The binder covers a mostly helical surface of a DUF4164 family protein from Gammaproteobacteria, where acidic and basic side chains mingle with leucines and histidines.

Target: MSNDTLDKLREELDDLGERLKRERDELQVKLNLAKLEAREEWDEAEHKWEHFRAKAARVGREAGEASKEVGAAARLLAEEVKEAYRRIRRLL

Starting antibody Fv: VH: QVQLVQSGAEVKKPGASVKVSCKASGYIYPLSKNGWFRQAPGQGLEWIGDIIPFFGDPNYNEIFKGKATMTADTSTNTAYMELSSLRSEDTAVYYCSRSEKPSNFEYWGQGTLVTVSS VL: DIQMTQRPDSLSASVGDRVTMSCKSSQSLFSSVLNIDRLTWYQQKPGQPPKLLIYWANIRASGVPDRFSGSGSGTDFTFTISSLQPEDIATYYCQNSNIDTYTFGQGTKVEIK

Here is the predicted structure of the unmutated complex.
Amino acid sequence: MSNDTLDKLREELDDLGERLKRERDELQVKLNLAKLEAREEWDEAEHKWEHFRAKAARVGREAGEASKEVGAAARLLAEEVKEAYRRIRRLL
Amino acid sequence: QVQLVQSGAEVKKPGASVKVSCKASGYIYPLSKNGWFRQAPGQGLEWIGDIIPFFGDPNYNEIFKGKATMTADTSTNTAYMELSSLRSEDTAVYYCSRSEKPSNFEYWGQGTLVTVSS
Amino acid sequence: DIQMTQRPDSLSASVGDRVTMSCKSSQSLFSSVLNIDRLTWYQQKPGQPPKLLIYWANIRASGVPDRFSGSGSGTDFTFTISSLQPEDIATYYCQNSNIDTYTFGQGTKVEIK
Repeated sequence: MSNDTLDKLREELDDLGERLKRERDELQVKLNLAKLEAREEWDEAEHKWEHFRAKAARVGREAGEASKEVGAAARLLAEEVKEAYRRIRRLL
Repeated sequence: QVQLVQSGAEVKKPGASVKVSCKASGYIYPLSKNGWFRQAPGQGLEWIGDIIPFFGDPNYNEIFKGKATMTADTSTNTAYMELSSLRSEDTAVYYCSRSEKPSNFEYWGQGTLVTVSS
Repeated sequence: DIQMTQRPDSLSASVGDRVTMSCKSSQSLFSSVLNIDRLTWYQQKPGQPPKLLIYWANIRASGVPDRFSGSGSGTDFTFTISSLQPEDIATYYCQNSNIDTYTFGQGTKVEIK
């Protein structure tokens, strides 16, 4: 696995993380009084977000073959979080 | 709807190992969590750990670190838990469970009795 | 680690009675972001796996009869069966449902007189 390919993966995950965190911060302040369905969706999204952060951090620290698999998992999690935020926004 | 079928009962001697399987059928959300629990005879429930099969990174109860090893095979929708260095106090029914929501273990296997005796 | 303590260890009641049991956690289970408590109740009948009844302290899972309810907040929680039925003979467990750890109470065994 080339260093250039790994660096591009790290940049992609950093960009995804920053975009998701911005949306997370916007939604989070509205949840305390939201209806149950929105709060359940948020709880699920938070678990996926925490896993995404952990996977992205590992790709940022580690090299080699494991980074490819961890990166794929992080991308999947980012997509799941993004979809969850769309659903939450429609419920608010 | 998810159904979980566990491997059959096991009788082991102290010091041996056992590997319990948990096969899921029905629609399985890819990021759902597989949990492992045990219940000694006449005792309450105890959480051993959990794993999200897609990631393969287990999360263990500290008490079971070094004792339990959880793995998963996504191609067969089967999760595994291996217990090593068995002792008589490891005699219990071992349960697998699946959770689509992190706080809710909604689906449970039938249990696997593991008996450890001389 | 969060310790979960249930009271009583066992109880005996007649069909139709209101049954109440308690669960206390060593730390608050409250989430201010979501305005909920991360406390779950399970039913386990003899020879069967546990069954999820209540999550977030007071939300009934799908298909759970109305006679089962949960209440409380912070560290003190209550589970109630409004009218005990013969099929409710079971042990009831509370559990903290934090993201990364799960701790059960020792259970409350319910029997019919």

Numbering runs sequentially along each chain. Binder residues are marked heavy or light, and unmarked residues are the target's. All structures and binding outcomes are computed, and none is confirmed by measurement.

Problem 1. Light I99 rests against H47. Is the light I99R mutant predicted to bind worse than the starting design?

Solution. Yes, far worse, so the change is dropped. No reliable pose emerges; a charged side chain may be unwelcome while this position lies against H47.

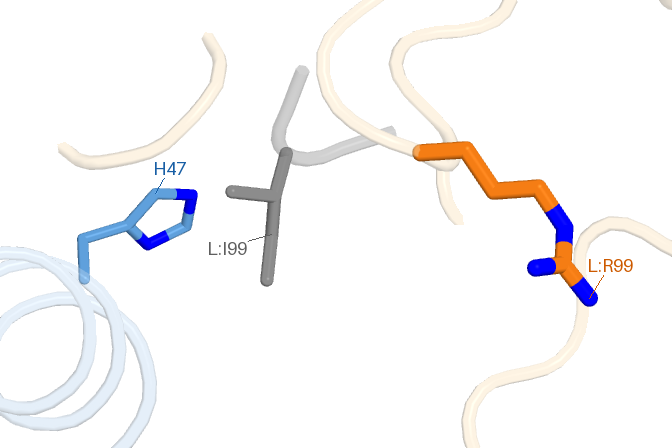
Light I99R is overlaid on the earlier pose beside H47, with the old side chain gray, the new one orange and the target blue. Here and below, any dashes link polar atoms that lie close in one sampled model; the description keeps to bonds found in a majority of the models.

Problem 2. Heavy F55 contacts K55, A73 and L77, and heavy K101 forms a salt bridge with E40. Light V33 touches Q28 and shares a backbone hydrogen bond with N32, while light I36 grazes R39. Is combining heavy F55V, heavy K101R, light V33N and light I36N an upgrade?

Solution. No, it is a large predicted downgrade and is discarded. The mutant cannot be placed confidently. Lost hydrophobic packing may contribute, but no single change can be blamed.

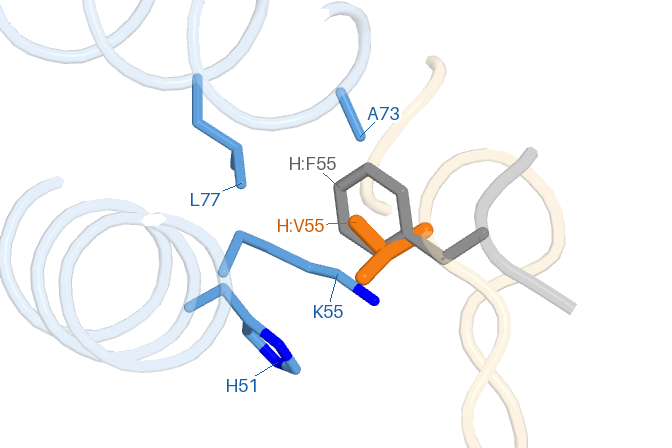
Heavy F55V is overlaid on the earlier pose near H51, K55, A73 and L77.

Problem 3. The backbones of light S32 and light N35 hydrogen-bond to N32 and R39, respectively. Light N35 also touches N32, light I36 grazes R39, and light I99 meets H47. Weaker or stronger: the binder with light S32G, light N35E, light I36L and light I99L?

Solution. Much weaker, by prediction, so the starting design stands. The pose is uncertain, though the changes may together disturb the light-chain loop that presents those backbone groups.

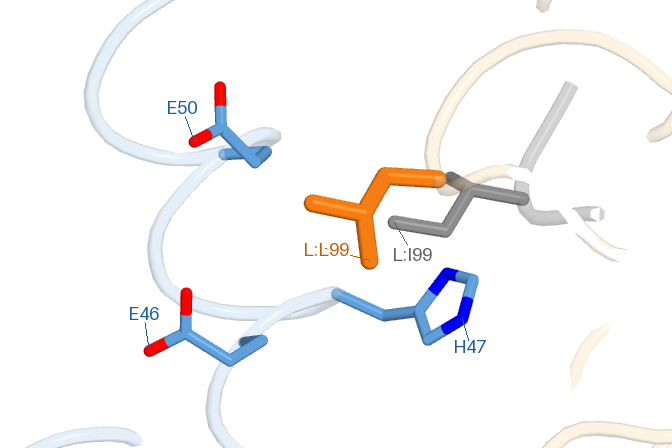
Light I99L appears with E46, H47 and E50.

Problem 4. Light W56 lies across L36, R39, E40 and D43. Does light W56E make the binder stick better?

Solution. No, predicted binding is far worse, and tryptophan stays. There is no dependable pose, but glutamate probably sacrifices broad packing while bringing negative charge near E40 and D43.

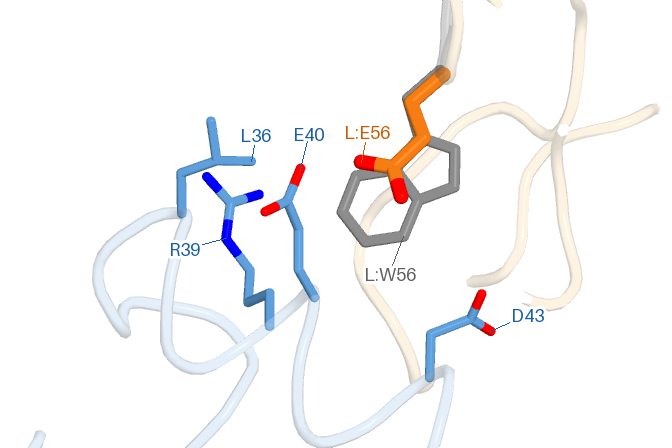
Light W56E is overlaid on the earlier pose near L36, R39, E40 and D43.

Problem 5. Heavy K101 pairs with E40. Is heavy K101R alone worse at binding than the best design so far?

Solution. Yes, it is predicted to be worse and is set aside. Its contacts are unresolved. Since the charge is preserved, side-chain shape may matter here.

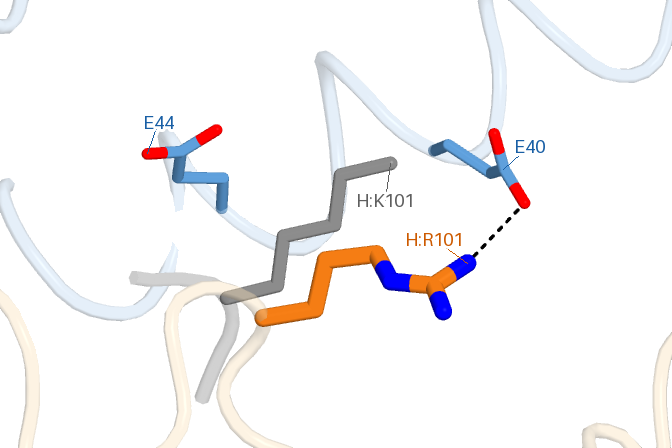
Heavy K101R appears with E40 and E44.

Problem 6. Heavy L31 touches E80, heavy F54 touches L76, and heavy D57 forms salt bridges with K55 and R58. Light L34 nestles against R39, W42 and D43, with a backbone hydrogen bond to R39. Is combining heavy L31E, heavy F54R, heavy D57F and light L34F an upgrade?

Solution. No, it is a steep computed downgrade, and none is kept. No trustworthy pose results. Lost salt bridges, repulsion from E80 and disrupted packing are plausible causes that this mutant cannot separate.

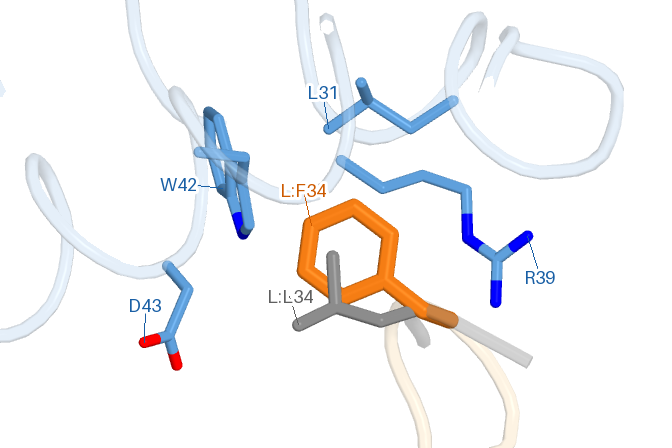
Light L34F appears with L31, R39, W42 and D43.

Problem 7. Heavy F55 sits against K55, A73 and L77. Weaker or stronger: the binder with heavy F55L?

Solution. Stronger, by prediction, making it the best design so far. Leucine keeps K55 and L77, trades A73 for H51, and adds a backbone hydrogen bond to K55. It may let the loop settle better while retaining hydrophobic reach. The shorter valine appears only alongside other changes, so its own effect is unknown.

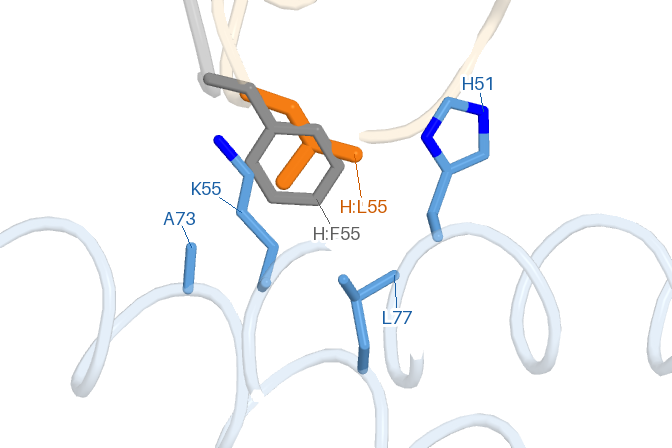
Heavy F55L appears with H51, K55, A73 and L77.

Problem 8. With heavy F55L in place, light I99 still touches H47. Does light I99R now make the binder stick better?

Solution. No, modelled binding is again far worse, and isoleucine stays. The pose is undetermined, and the heavy-chain change apparently does not ease arginine's difficulty beside H47.

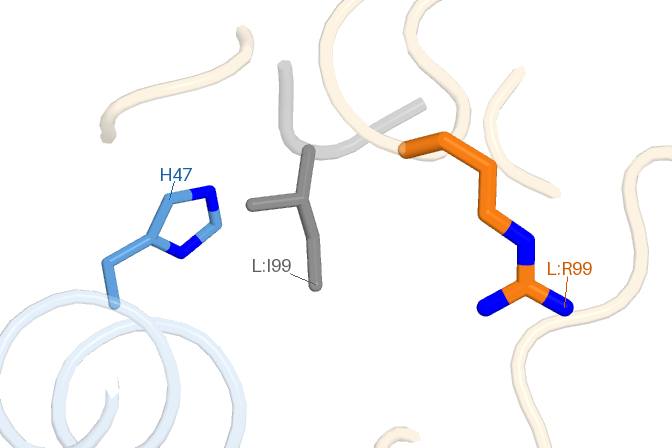
Light I99R is overlaid on the earlier pose beside H47.

Problem 9. Heavy S99, in the third heavy-chain binding loop, makes no lasting target contact. Is heavy S99A worse at binding than the best design so far?

Solution. No, it is predicted to be better and is carried forward. Alanine makes no lasting contact either. Elsewhere, heavy D57 regains the salt bridge to R58 seen at the start, heavy Y29 loses packing against K48, and light I99 leaves H47. The benefit is presumably indirect, perhaps through loop positioning.

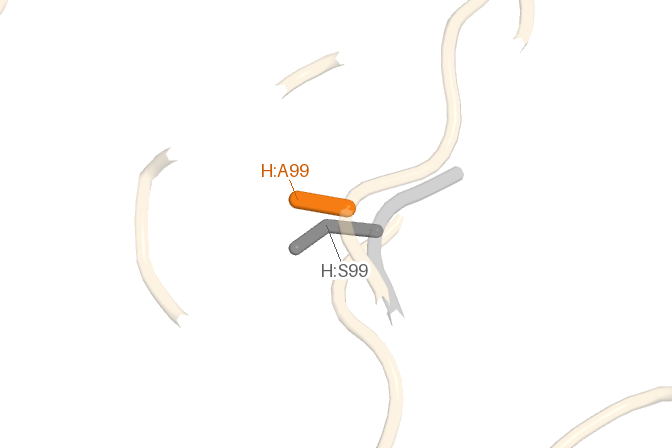
Heavy S99A has no target residue close enough to draw.

Problem 10. Light V33 contacts Q28 and hydrogen-bonds backbone to backbone with N32. Is light V33T an upgrade?

Solution. No, it is a large predicted downgrade, so valine remains. No clear binding arrangement emerges. Threonine is similar in shape but replaces a methyl with a hydroxyl, suggesting that this site prefers a nonpolar side chain.

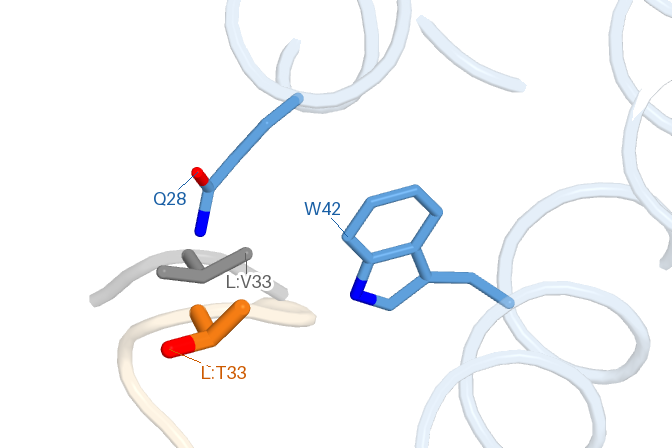
Light V33T appears with Q28 and W42.

Problem 11. Light Y55, a framework residue, leans on E40 and hydrogen-bonds to it. Weaker or stronger: the binder with light Y55F?

Solution. Weaker, as computed, and tyrosine is retained. Phenylalanine still touches E40 but lacks the hydroxyl, so the missing hydrogen bond probably explains the loss.

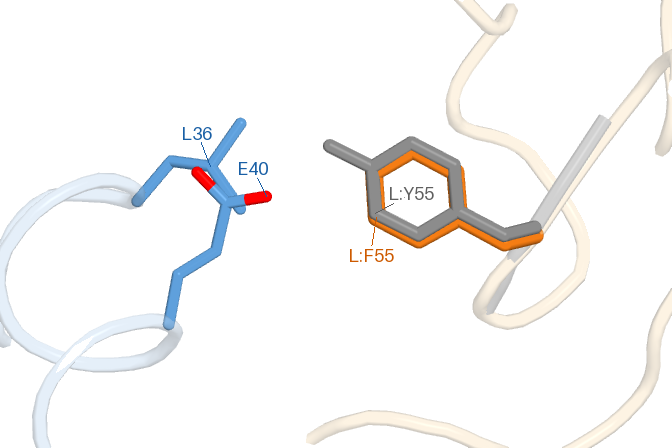
Light Y55F appears with L36 and E40.

Problem 12. Heavy S32 has no persistent target contact. Does heavy S32A make the binder stick better?

Solution. No, predicted binding stays roughly where it is, and the change is not adopted. Alanine also leaves the target unengaged, consistent with its small effect.

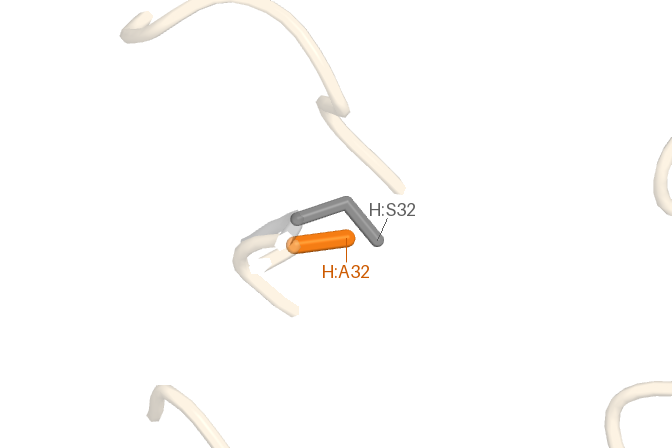
Heavy S32A has no target residue close enough to draw.

Problem 13. Light R38 forms a salt bridge with D43. Is light R38H worse at binding than the best design so far?

Solution. Yes, it is modelled as worse, so arginine stays. Histidine only brushes D43, and light L34 also loses its packing there. Shorter and mostly uncharged, histidine probably cannot replace the ion pair.

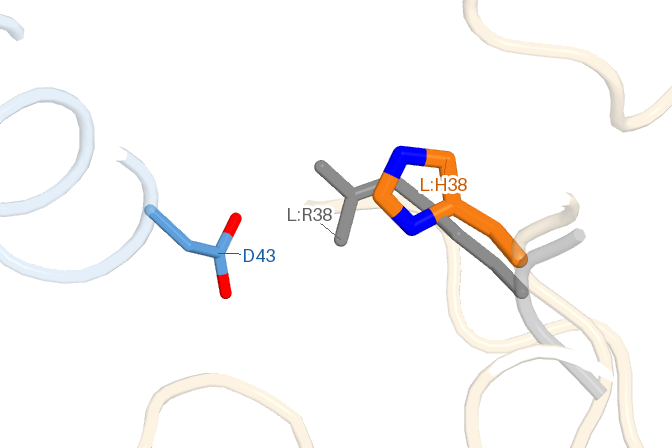
Light R38H appears with D43.

Problem 14. Light I36 makes only glancing contact with R39. Is light I36P an upgrade?

Solution. No, it is a severe predicted downgrade and is discarded. The pose is unreliable, and so slight a contact hardly explains the loss. Proline restricts the backbone and may distort the loop that hydrogen-bonds to N32 and R39.

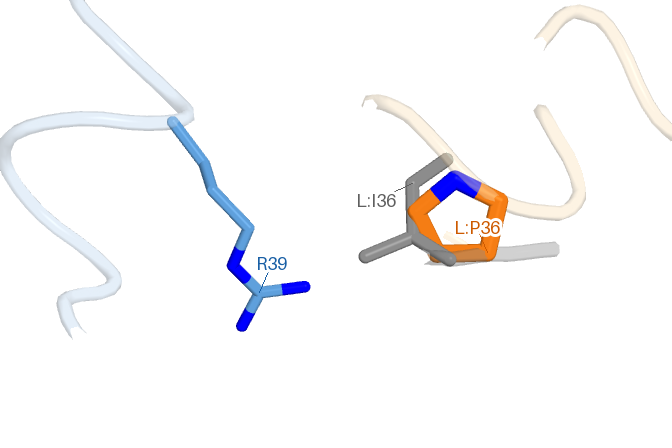
Light I36P appears with R39.

Problem 15. Heavy N104, heavy F105 and light I99 currently lack stable target contacts. Light L34 touches L31, R39, W42 and D43, with a backbone hydrogen bond to R39. Weaker or stronger: the binder with heavy N104R, heavy F105W, light L34I and light I99R?

Solution. Stronger, by prediction, and all are kept. Heavy R104 forms a salt bridge with E40, and heavy K101 gains one with E44. Light I34 preserves the old contacts except D43, while heavy W105 and light R99 make no lasting ones. Better charge pairing is a likely reason, although no change is isolated. Light R99 may be tolerated now because that position has already left H47.

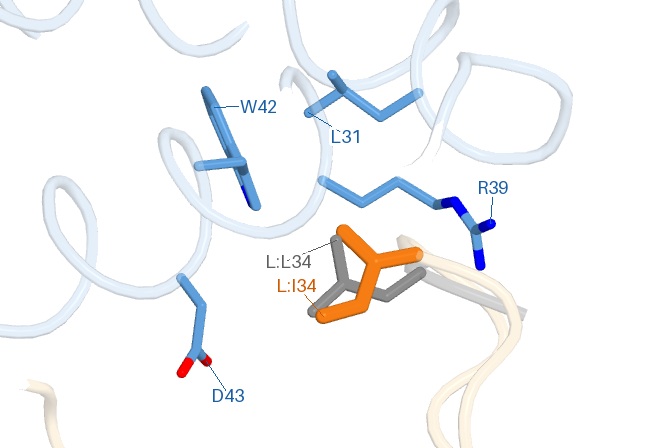
Light L34I appears with L31, R39, W42 and D43.

Problem 16. Heavy P30 has no consistent target contact. Does heavy P30I make the binder stick better?

Solution. No, expected binding is about the same, so proline stays. Isoleucine finds no steady partner, and a new contact between heavy L31 and L77 brings no evident net gain.

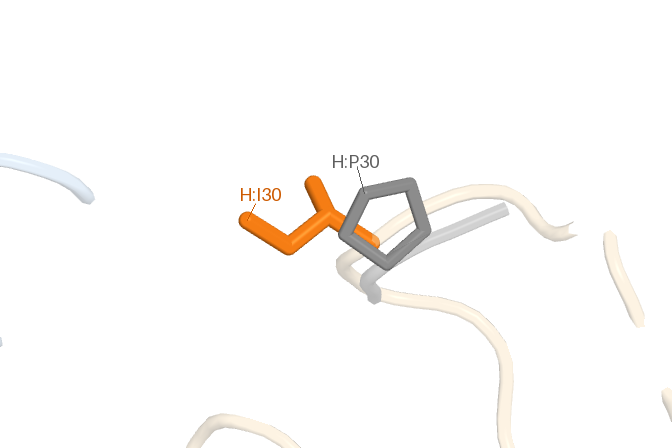
Heavy P30I has no target residue close enough to draw.

The best design overall carries heavy F55L, S99A, N104R and F105W with light L34I and I99R. It is predicted to bind far better than the start, with a confidently modelled interface.

Final design: VH: QVQLVQSGAEVKKPGASVKVSCKASGYIYPLSKNGWFRQAPGQGLEWIGDIIPFLGDPNYNEIFKGKATMTADTSTNTAYMELSSLRSEDTAVYYCSRAEKPSRWEYWGQGTLVTVSS VL: DIQMTQRPDSLSASVGDRVTMSCKSSQSLFSSVINIDRLTWYQQKPGQPPKLLIYWANIRASGVPDRFSGSGSGTDFTFTISSLQPEDIATYYCQNSNRDTYTFGQGTKVEIK

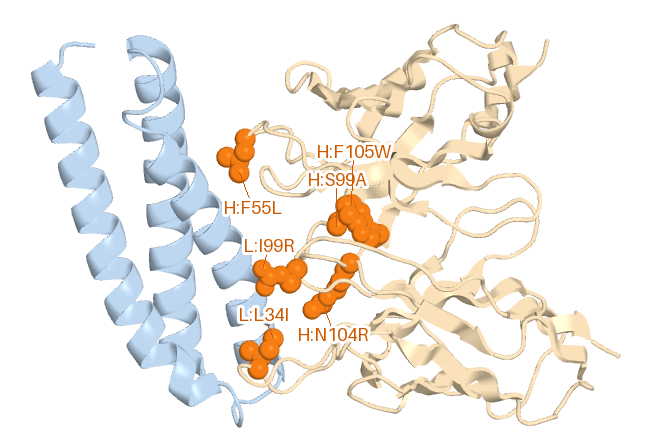
The final complex shows the target in pale blue, the binder in pale orange, and side chains that differ from the start as orange spheres.

Against this target, the predictions favor complementary charges: heavy R104, heavy K101 and light R38 opposite E40, E44 and D43, and heavy D57 opposite K55 and R58. They favor a broad aromatic at light W56 and a hydrogen-bonding hydroxyl at light Y55, both meeting E40. Nonpolar side chains suit light V33 and light I34 around W42, and heavy I52, F54 and L55 along the target's H51, L76 and L77. Alanine at heavy position 99 appears to help indirectly.

The predictions disfavor glutamate at light position 56, polarity at light position 33, proline at light position 36, and arginine at light position 99 while it lies against H47. Even conservative swaps such as heavy K101R and light Y55F can cost predicted binding, and each change needs judging in the design that will carry it.